# Recognition of an RloB domain-containing protein by a nanobody

The site on this RloB domain-containing protein from Aeromonas posed a mixed chemical problem: its helices and loops placed hydrophobic side chains among charged groups and exposed backbone. A binder had to cover the former while compensating the latter for lost water. All structures and binding outcomes here were computed, and none was tested by experiment.

Target sequence: MKRKKILKKTLIFVGEGVAERVFLLHLRSFFSDGSLAITVKSAGGKGPEHIIDDAIRTWQCEGYDYCAVLLDTDIAWPNKIVKEANQRGVLLIGSSPCIEGYLLKLLGHPVPVESRICKSKLDELGFGPTTDKKSFERHLSQDVISKHLKGDCQDEVIYKVNLAMKGVAFK

Starting nanobody: EVQLVESGGGLVQPGRSLTLSCAASGFTISDYVMGWYRQAPGKQRELVAAISDNGSYIADSVKGRFTISRDNAKNSIYLQMNSLRPEDTALYYCAAFDTSSNEQYWGQGTQVTVSS

The predicted pose of the binder on its target:
């Protein structure tokens, strides 16, 4: 007679692009407590509707228990797809105006309104390629991350990611 | 009107236990991520525990000593605090967070003082 195994709940966490995927993998190293099996991927499309739709399709087709999406806010999210995500319990997390802007915020720098300027400012600071995990390891230590988890941090990207990676953020 | 009302704080000796309660009115707690936060004098507020239908979180600093629970019928959450230490001295807040709307509700807090 086989012994019954207790299966972990599963989370698919979809980033808008490779930078978000690498960032989420970096955060997973701090935030995962082993309670979930966490899969991180980049979206297969562009723009908020395609990104969210790709996440919903991946979640349904592959049978994950939970779904979360990290995407830029510089393009408004269409109300229809946001309503669908909310009805399905998909967590949407926005980086303003973009991931590079949020990285500037984490590093204690002003955040430009335009995403292109965020990218060039991050490059000026010597962050390195956002496709390289070593850029994140060098610049975003646990101490840097932890500073942004104190105070009234409920709107912070990393706070929402932390609770999502523990399953708590899902209804 | 939305309210969160904490109770159960007090003065206790190290090593003893307290149970904090938070009664919610004006909304249904099962629709929210519910949490306990604390703020010690001169320090920033920190998340202690959180609970939803799908999981719970306990901060590392209190893991193994504190337990969060909820009772949907009473629309309440609880924080069981065992093996209390002087560093647990703080004002403890109940909070509700809606992850889809970013709405937040906060109680006024209940004081826990751990002293000889």
């Amino acid at each position: 007679m086989k012994r019954k195994k207790i299966l972990k709940k599963t989370l698919i966490f979809v980033g808008e692009g490779v930078a978000e995927r690498v960032f989420l993998l970096h955060l997973r190293s701090f935030f995962s407590d082993g309670s979930l099996a966490i899969t991180v991927k980049s979206a297969g499309g562009k723009g908020p509707e395609h990104i969210i739709d790709d996440a919903i399709r991946t979640w349904q087709c592959e049978g994950y228990d939970y779904c979360a999406v990290l995407l830029d806010t510089d393009i408004a999210w269409p109300n229809k797809i946001v309503k669908e995500a909310n009805q399905r319990g998909v967590l949407l997390i926005g980086s303003s105006p973009c991931i590079e802007g949020y990285l500037l915020k984490l590093l204690g720098h002003p955040v430009p309104v335009e995403s292109r300027i965020c990218k060039s400012k991050l490059d000026e600071l010597g962050f390195g390629p956002t496709t390289d995990k070593k850029s994140f390891e060098r610049h975003l230590s646990q101490d840097v991350i932890s500073k942004h988890l104190k105070g009234d941090c409920q709107d912070e990207v990393i706070y929402k990611v932390n609770l999502a990676m523990k399953g708590v953020a899902f209804k | 009107e939305v309210q969160l009302v904490e109770s159960g704080g007090g003065l206790v000796q190290p090593g003893r236990s307290l149970t904090l309660s938070c009664a919610a009115s004006g909304f249904t707690i099962s629709d929210y991520v519910m949490g306990w936060y604390r703020q010690a004098p001169g320090k920033q507020r920190e998340l202690v525990a959180a609970i939803s239908d799908n999981g719970s979180y306990i901060a590392d600093s209190v893991k193994g000593r504190f337990t969060i629970s909820r009772d949907n019928a009473k629309n309440s959450i609880y924080l069981q605090m065992n093996s209390l230490r002087p560093e647990d001295t703080a004002l403890y807040y109940c909070a509700a967070f809606d992850t889809s709307s970013n709405e937040q509700y906060w109680g006024q807090g209940t004081q826990v003082t751990v002293s000889s």

Numbering runs sequentially along each chain, not by an antibody scheme. Each variant was made from the running best, initially the starting nanobody. Substituted residues belong to the binder, and their contact partners to the target.

## Ser52Thr/Phe97Tyr/Asp98Gly

Ser52 in CDR2 hydrogen-bonded to the backbone of target Val168; in CDR3, Phe97 lay against Gln154 and Asp98 paired with Lys171. Under Ser52Thr/Phe97Tyr/Asp98Gly, predicted binding was far worse. No reliable pose emerged, so no single substitution could be blamed.

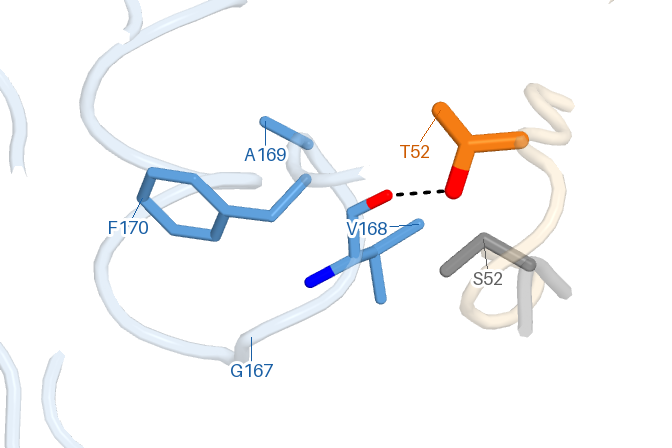
Ser52Thr near target Val168 and Ala169, with the old side chain gray, the new orange and target residues blue. Dashes in these pictures mark polar contacts in a single prediction; the text follows the consensus of the predictions, so the two can differ.

## Asp53Leu/Asn54Tyr/Phe97Ile

Asp53 had no steady partner, Asn54 hydrogen-bonded to target Tyr66 and the backbone of Phe170 and Lys171, and Phe97 met Gln154. The predicted consequence of replacing all three was greatly weakened binding. The complex could not be modelled confidently, perhaps partly because tyrosine could not reproduce asparagine's bonds.

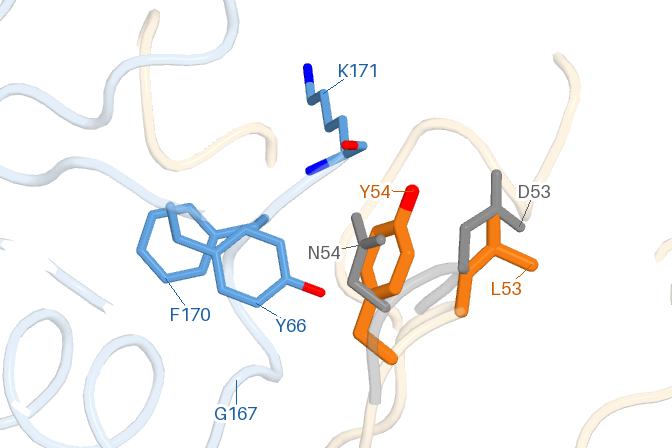
Asn54Tyr and Asp53Leu, with target Tyr66, Phe170 and Lys171.

## Ser56Thr/Thr99Phe

Ser56 in CDR2 grazed target Val168, while Thr99 in CDR3 touched Ala169 and bonded to its backbone. With Ser56Thr/Thr99Phe, the modelled hold on the target was essentially unchanged, and the start was retained. Phe99 reached Cys153, Leu163 and Ala169, but this packing may have been offset by lost hydrogen bonds to Ala169 and Lys171.

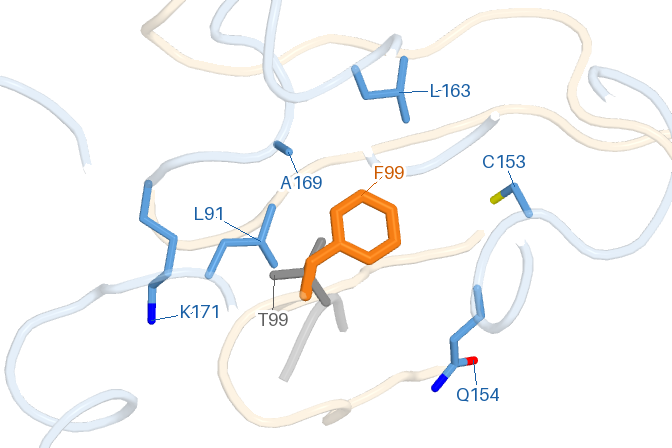
Thr99Phe, with target Cys153, Leu163 and Ala169.

## Ser52Met/Asn54Gln/Asn102Gln

Ser52 and Asn54 bonded to the target's terminal backbone, and Asn102 in CDR3 to Lys160. In the prediction, this variant seemed to bind far less strongly than the running best. Its placement was uncertain; the longer side chains may have overshot closely spaced partners.

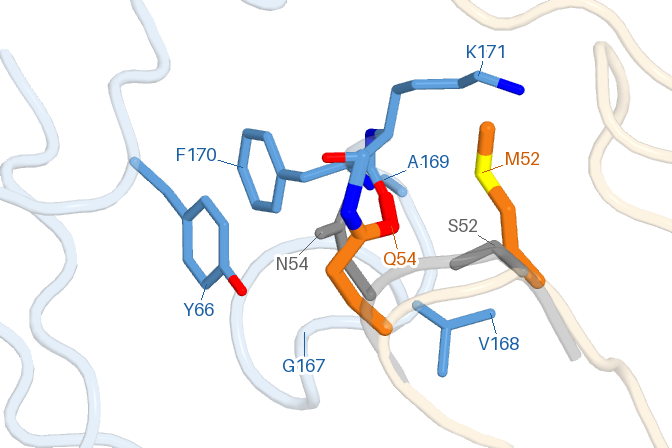
Asn54Gln and Ser52Met, with target Tyr66, Val168 and Phe170.

## Asp31Trp/Thr99Leu

Asp31 in CDR1 scarcely reached target Lys171, and Thr99 bonded to the Ala169 backbone. Under Asp31Trp/Thr99Leu, computed binding was better, and this variant became the running best. Trp31 remained peripheral, whereas Leu99 settled against Leu163 and Ala169 and bonded through its backbone to Lys160. Covering that hydrophobic patch probably helped, although the substitutions were not tested separately.

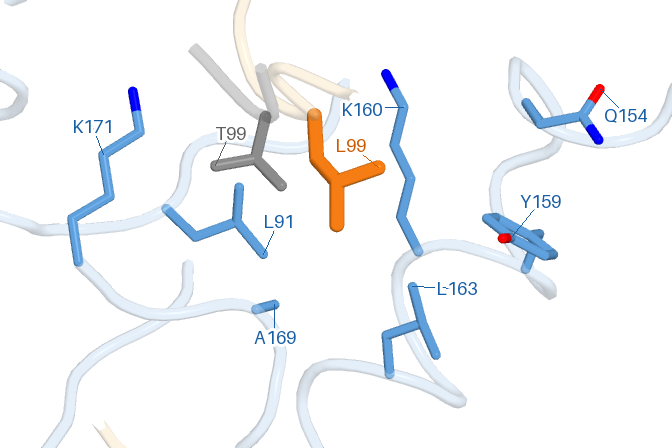
Thr99Leu, with target Lys160, Leu163 and Ala169.

## Leu99Gln/Gln104Arg

Leu99 covered target Leu163 and Ala169, while Gln104 in CDR3 skimmed Gln154 and Asp155. The expected consequence of Leu99Gln/Gln104Arg was much weaker binding. No dependable pose resulted; a polar amide on the hydrophobic patch was one plausible cost.

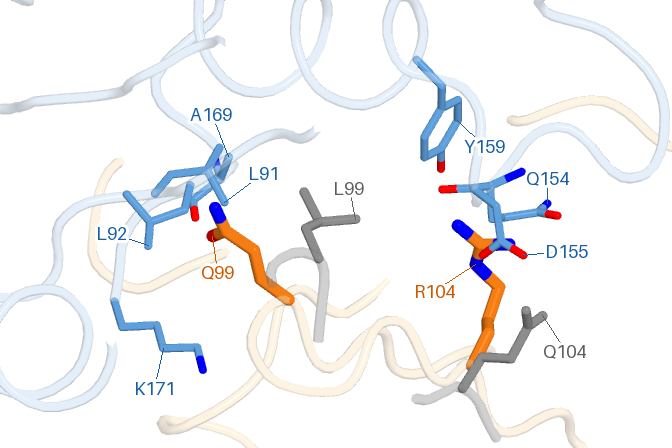
Leu99Gln/Gln104Arg laid onto the earlier design's pose, with target Gln154, Asp155 and Ala169.

## Ala50Met/Phe97Leu

Ala50 in CDR2 brushed target Val168, and Phe97 rested on Gln154. With Ala50Met/Phe97Leu, the predicted hold loosened sharply. Met50 reached Leu163, but Leu97 had no steady partner, suggesting that a flat ring suited Gln154 better.

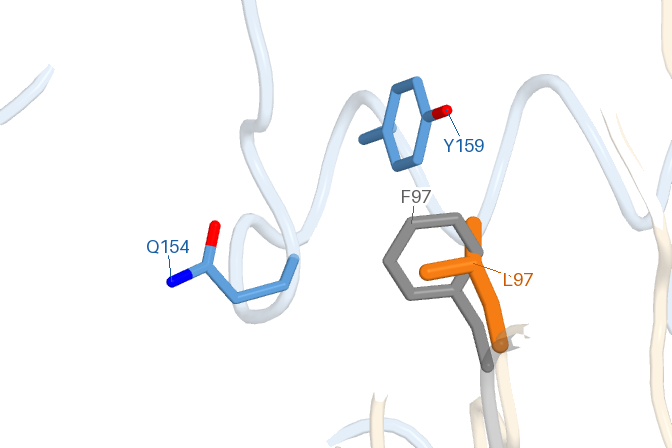
Phe97Leu, with target Gln154 and Tyr159.

## Ser52Asn/Asn102His

Ser52 bonded to the backbone of target Val168; Asn102 touched Asp155 and bonded to Lys160. This variant appeared, by computation, to bind much less strongly than the running best. Asn52 bonded to the Val168 and Phe170 backbone, and His102 to Asp155 instead of Lys160. These contacts did not readily explain so large a loss.

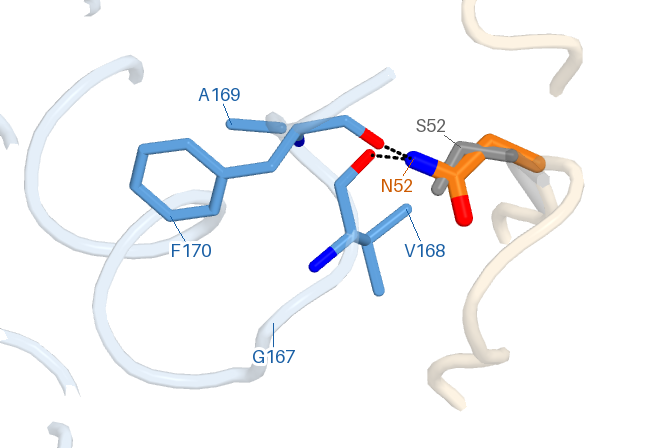
Ser52Asn, with target Val168 and Phe170.

## Asn54Trp/Asp98Glu

Asn54 bonded to the backbone of target Phe170 and Lys171, and Asp98 formed a salt bridge with Lys171. Under Asn54Trp/Asp98Glu, modelled binding was far worse. Glu98 kept the bridge, while Trp54 lay against Tyr66, Phe170 and Lys171 without the hydrogen bonds. Bulk apparently could not replace polar complementarity.

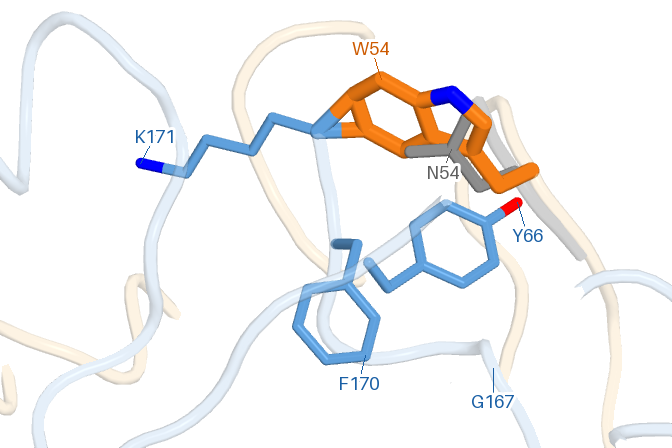
Asn54Trp, with target Tyr66, Phe170 and Lys171.

## Trp31Asp/Asp98Asn

Trp31 grazed target Lys171, the ionic partner of Asp98. The predicted consequence of Trp31Asp/Asp98Asn was roughly preserved binding, and the running best stood. Asp31 was equally peripheral and Asn98 lacked a steady contact, implying that neither the tryptophan nor the salt bridge mattered much.

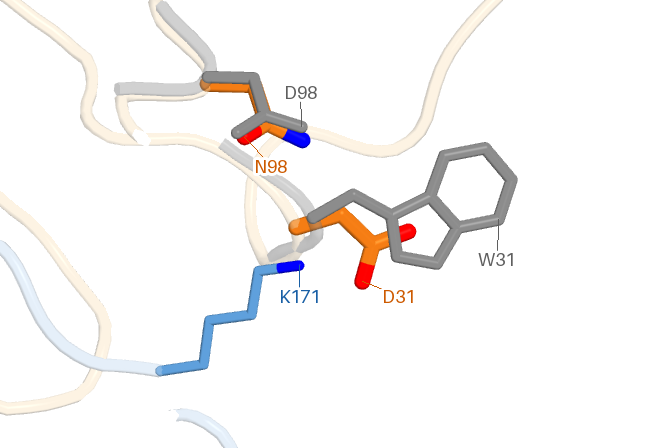
Trp31Asp/Asp98Asn, with target Lys171.

## Asn54Tyr/Gly55His/Leu99Asp

Asn54 held the target's terminal backbone, neighbouring Gly55 skimmed Gly167 and Val168, and Leu99 covered Leu163 and Ala169. With all three replaced, the computed hold loosened greatly. No trustworthy pose was obtained; lost backbone bonds and a charge on the hydrophobic patch were both possible causes.

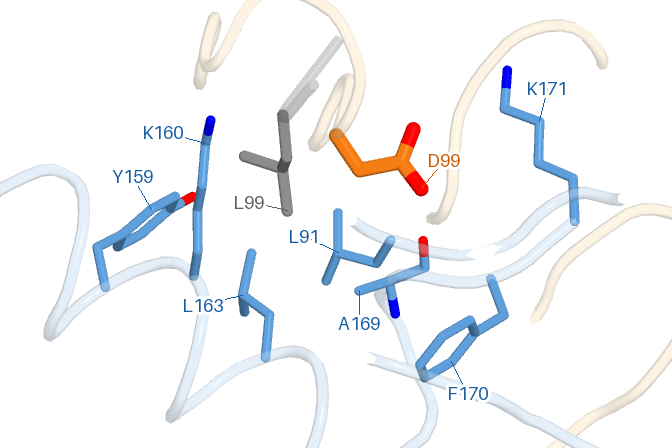
Leu99Asp, with target Lys160, Leu163 and Ala169.

## Gly55Arg/Phe97His

Gly55 made only glancing contact, and Phe97 lay on target Gln154. The Gly55Arg/Phe97His variant was predicted to bind more strongly than the running best, and replaced it. Arg55 bonded to Ser35 and the Lys166 backbone and leaned on Tyr66 and Gly167, while His97 kept a ring against Gln154. Either substitution might have outweighed the contacts lost by binder Asn54 and Asp98.

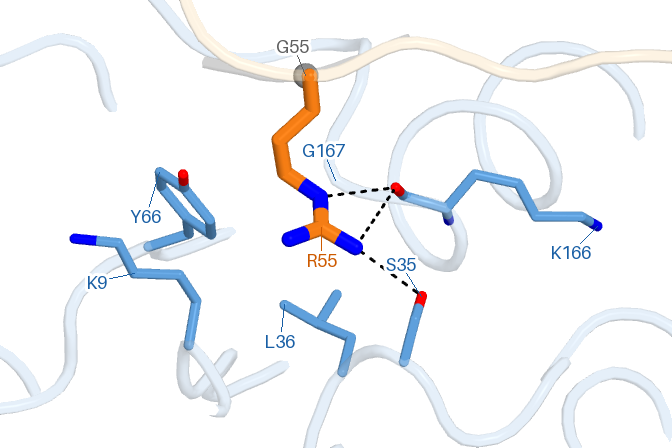
Gly55Arg, with target Ser35, Tyr66, Lys166 and Gly167.

## Trp31Asp/Arg55Gly/Ser100Phe

Trp31 brushed target Lys171, Arg55 bridged Ser35 and Lys166, and Ser100 in CDR3 hardly reached Asn86 and Leu91. Under these substitutions, predicted binding was better, and all three were carried forward. Phe100 spread across Asn86, Gly89, Val90, Leu91, Phe170 and Lys171. Asp31 and Gly55 touched little, but binder Asn54 regained Tyr66 and the Phe170 backbone. The broad aromatic packing was the likeliest contributor, though it was not isolated.

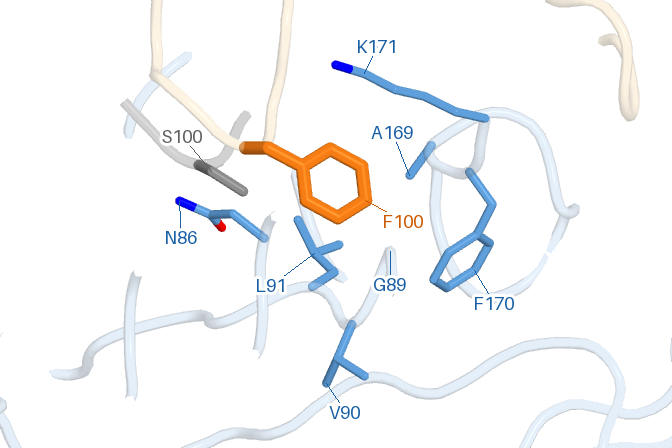
Ser100Phe, with target Asn86, Leu91 and Phe170.

## Ser52Arg/Leu99Phe

Ser52 bonded to the backbone of target Val168, and Leu99 contacted Lys160, Leu163 and Ala169. The modelled consequence of Ser52Arg/Leu99Phe was weakened binding. Arg52 bonded to the Ala169 backbone instead, and Phe99 added Leu91 and Tyr159, while binder His97 lost Tyr159. The larger side chains may have crowded their neighbours.

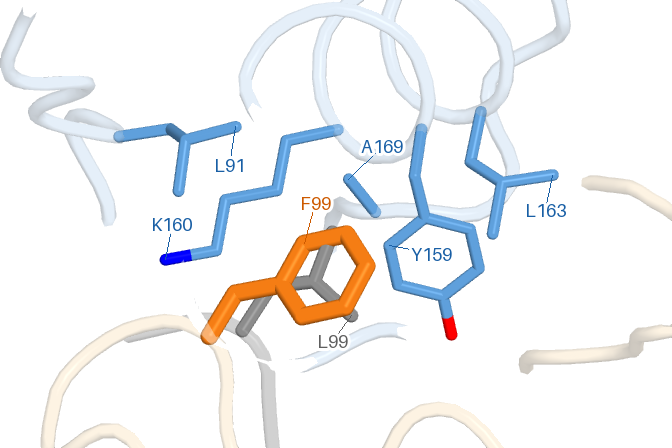
Leu99Phe, with target Leu91, Tyr159 and Leu163.

## Asn54Tyr/Gly55Asp

Asn54 bonded to target Tyr66 and the terminal backbone, while Gly55 skirted Lys166 through Val168. With Asn54Tyr/Gly55Asp, the predicted hold loosened markedly. Asp55 bonded to Tyr66, but Tyr54 only grazed Lys9 and Tyr66, and binder Ser52 lost its bond to Val168. Disrupted backbone recognition was the probable cause.

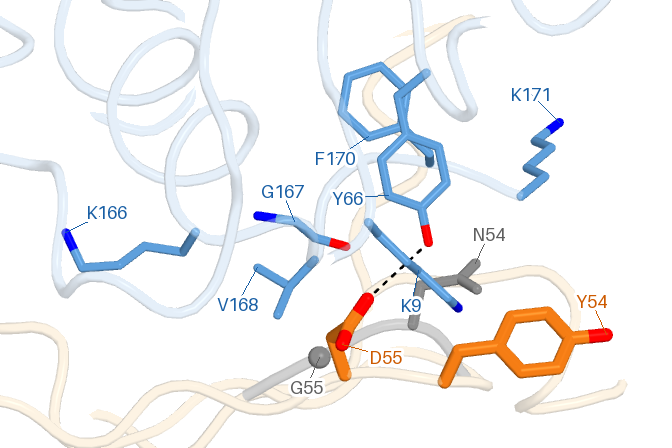
Asn54Tyr/Gly55Asp, with target Lys9, Tyr66 and Val168.

## What the predictions favored

The best design overall came from the Trp31Asp/Arg55Gly/Ser100Phe variant. It differed from the start by Phe97His/Thr99Leu/Ser100Phe and had far better predicted binding, with a confidently modelled interface.

Final sequence: EVQLVESGGGLVQPGRSLTLSCAASGFTISDYVMGWYRQAPGKQRELVAAISDNGSYIADSVKGRFTISRDNAKNSIYLQMNSLRPEDTALYYCAAHDLFSNEQYWGQGTQVTVSS

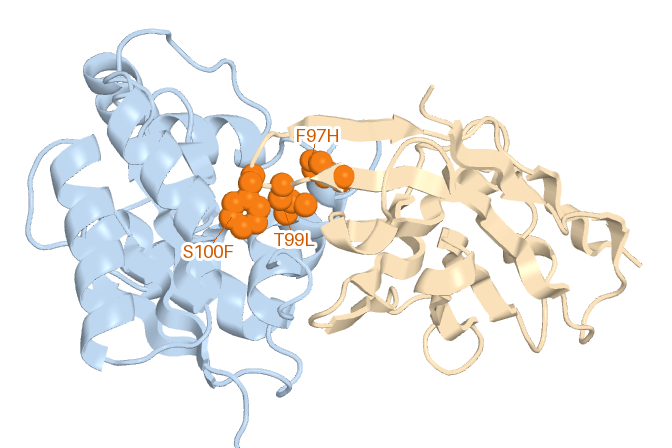
The final complex, with the target pale blue, the binder pale orange and side chains differing from the start as orange spheres.

The predictions favored compact polar groups against the target's terminal backbone, supplied by binder Ser52 and Asn54, alongside packing from CDR3: a ring at 97 against target Gln154, leucine at 99 over Leu163 and Ala169, and phenylalanine at 100 against Leu91 and Phe170. Binder Asn102 bonded to target Lys160, and framework Tyr37 and Arg45, never varied, engaged Tyr159 and Asp152. Binder positions 31 and 98 appeared more tolerant.

The predictions disfavored every variant that enlarged binder residue 52 or 54, put an aliphatic chain at 97, or placed glutamine or aspartate at 99. Because substitutions came in groups, these preferences remained inferences, but they pointed to adding hydrophobic coverage only where the backbone hydrogen bonds could survive it.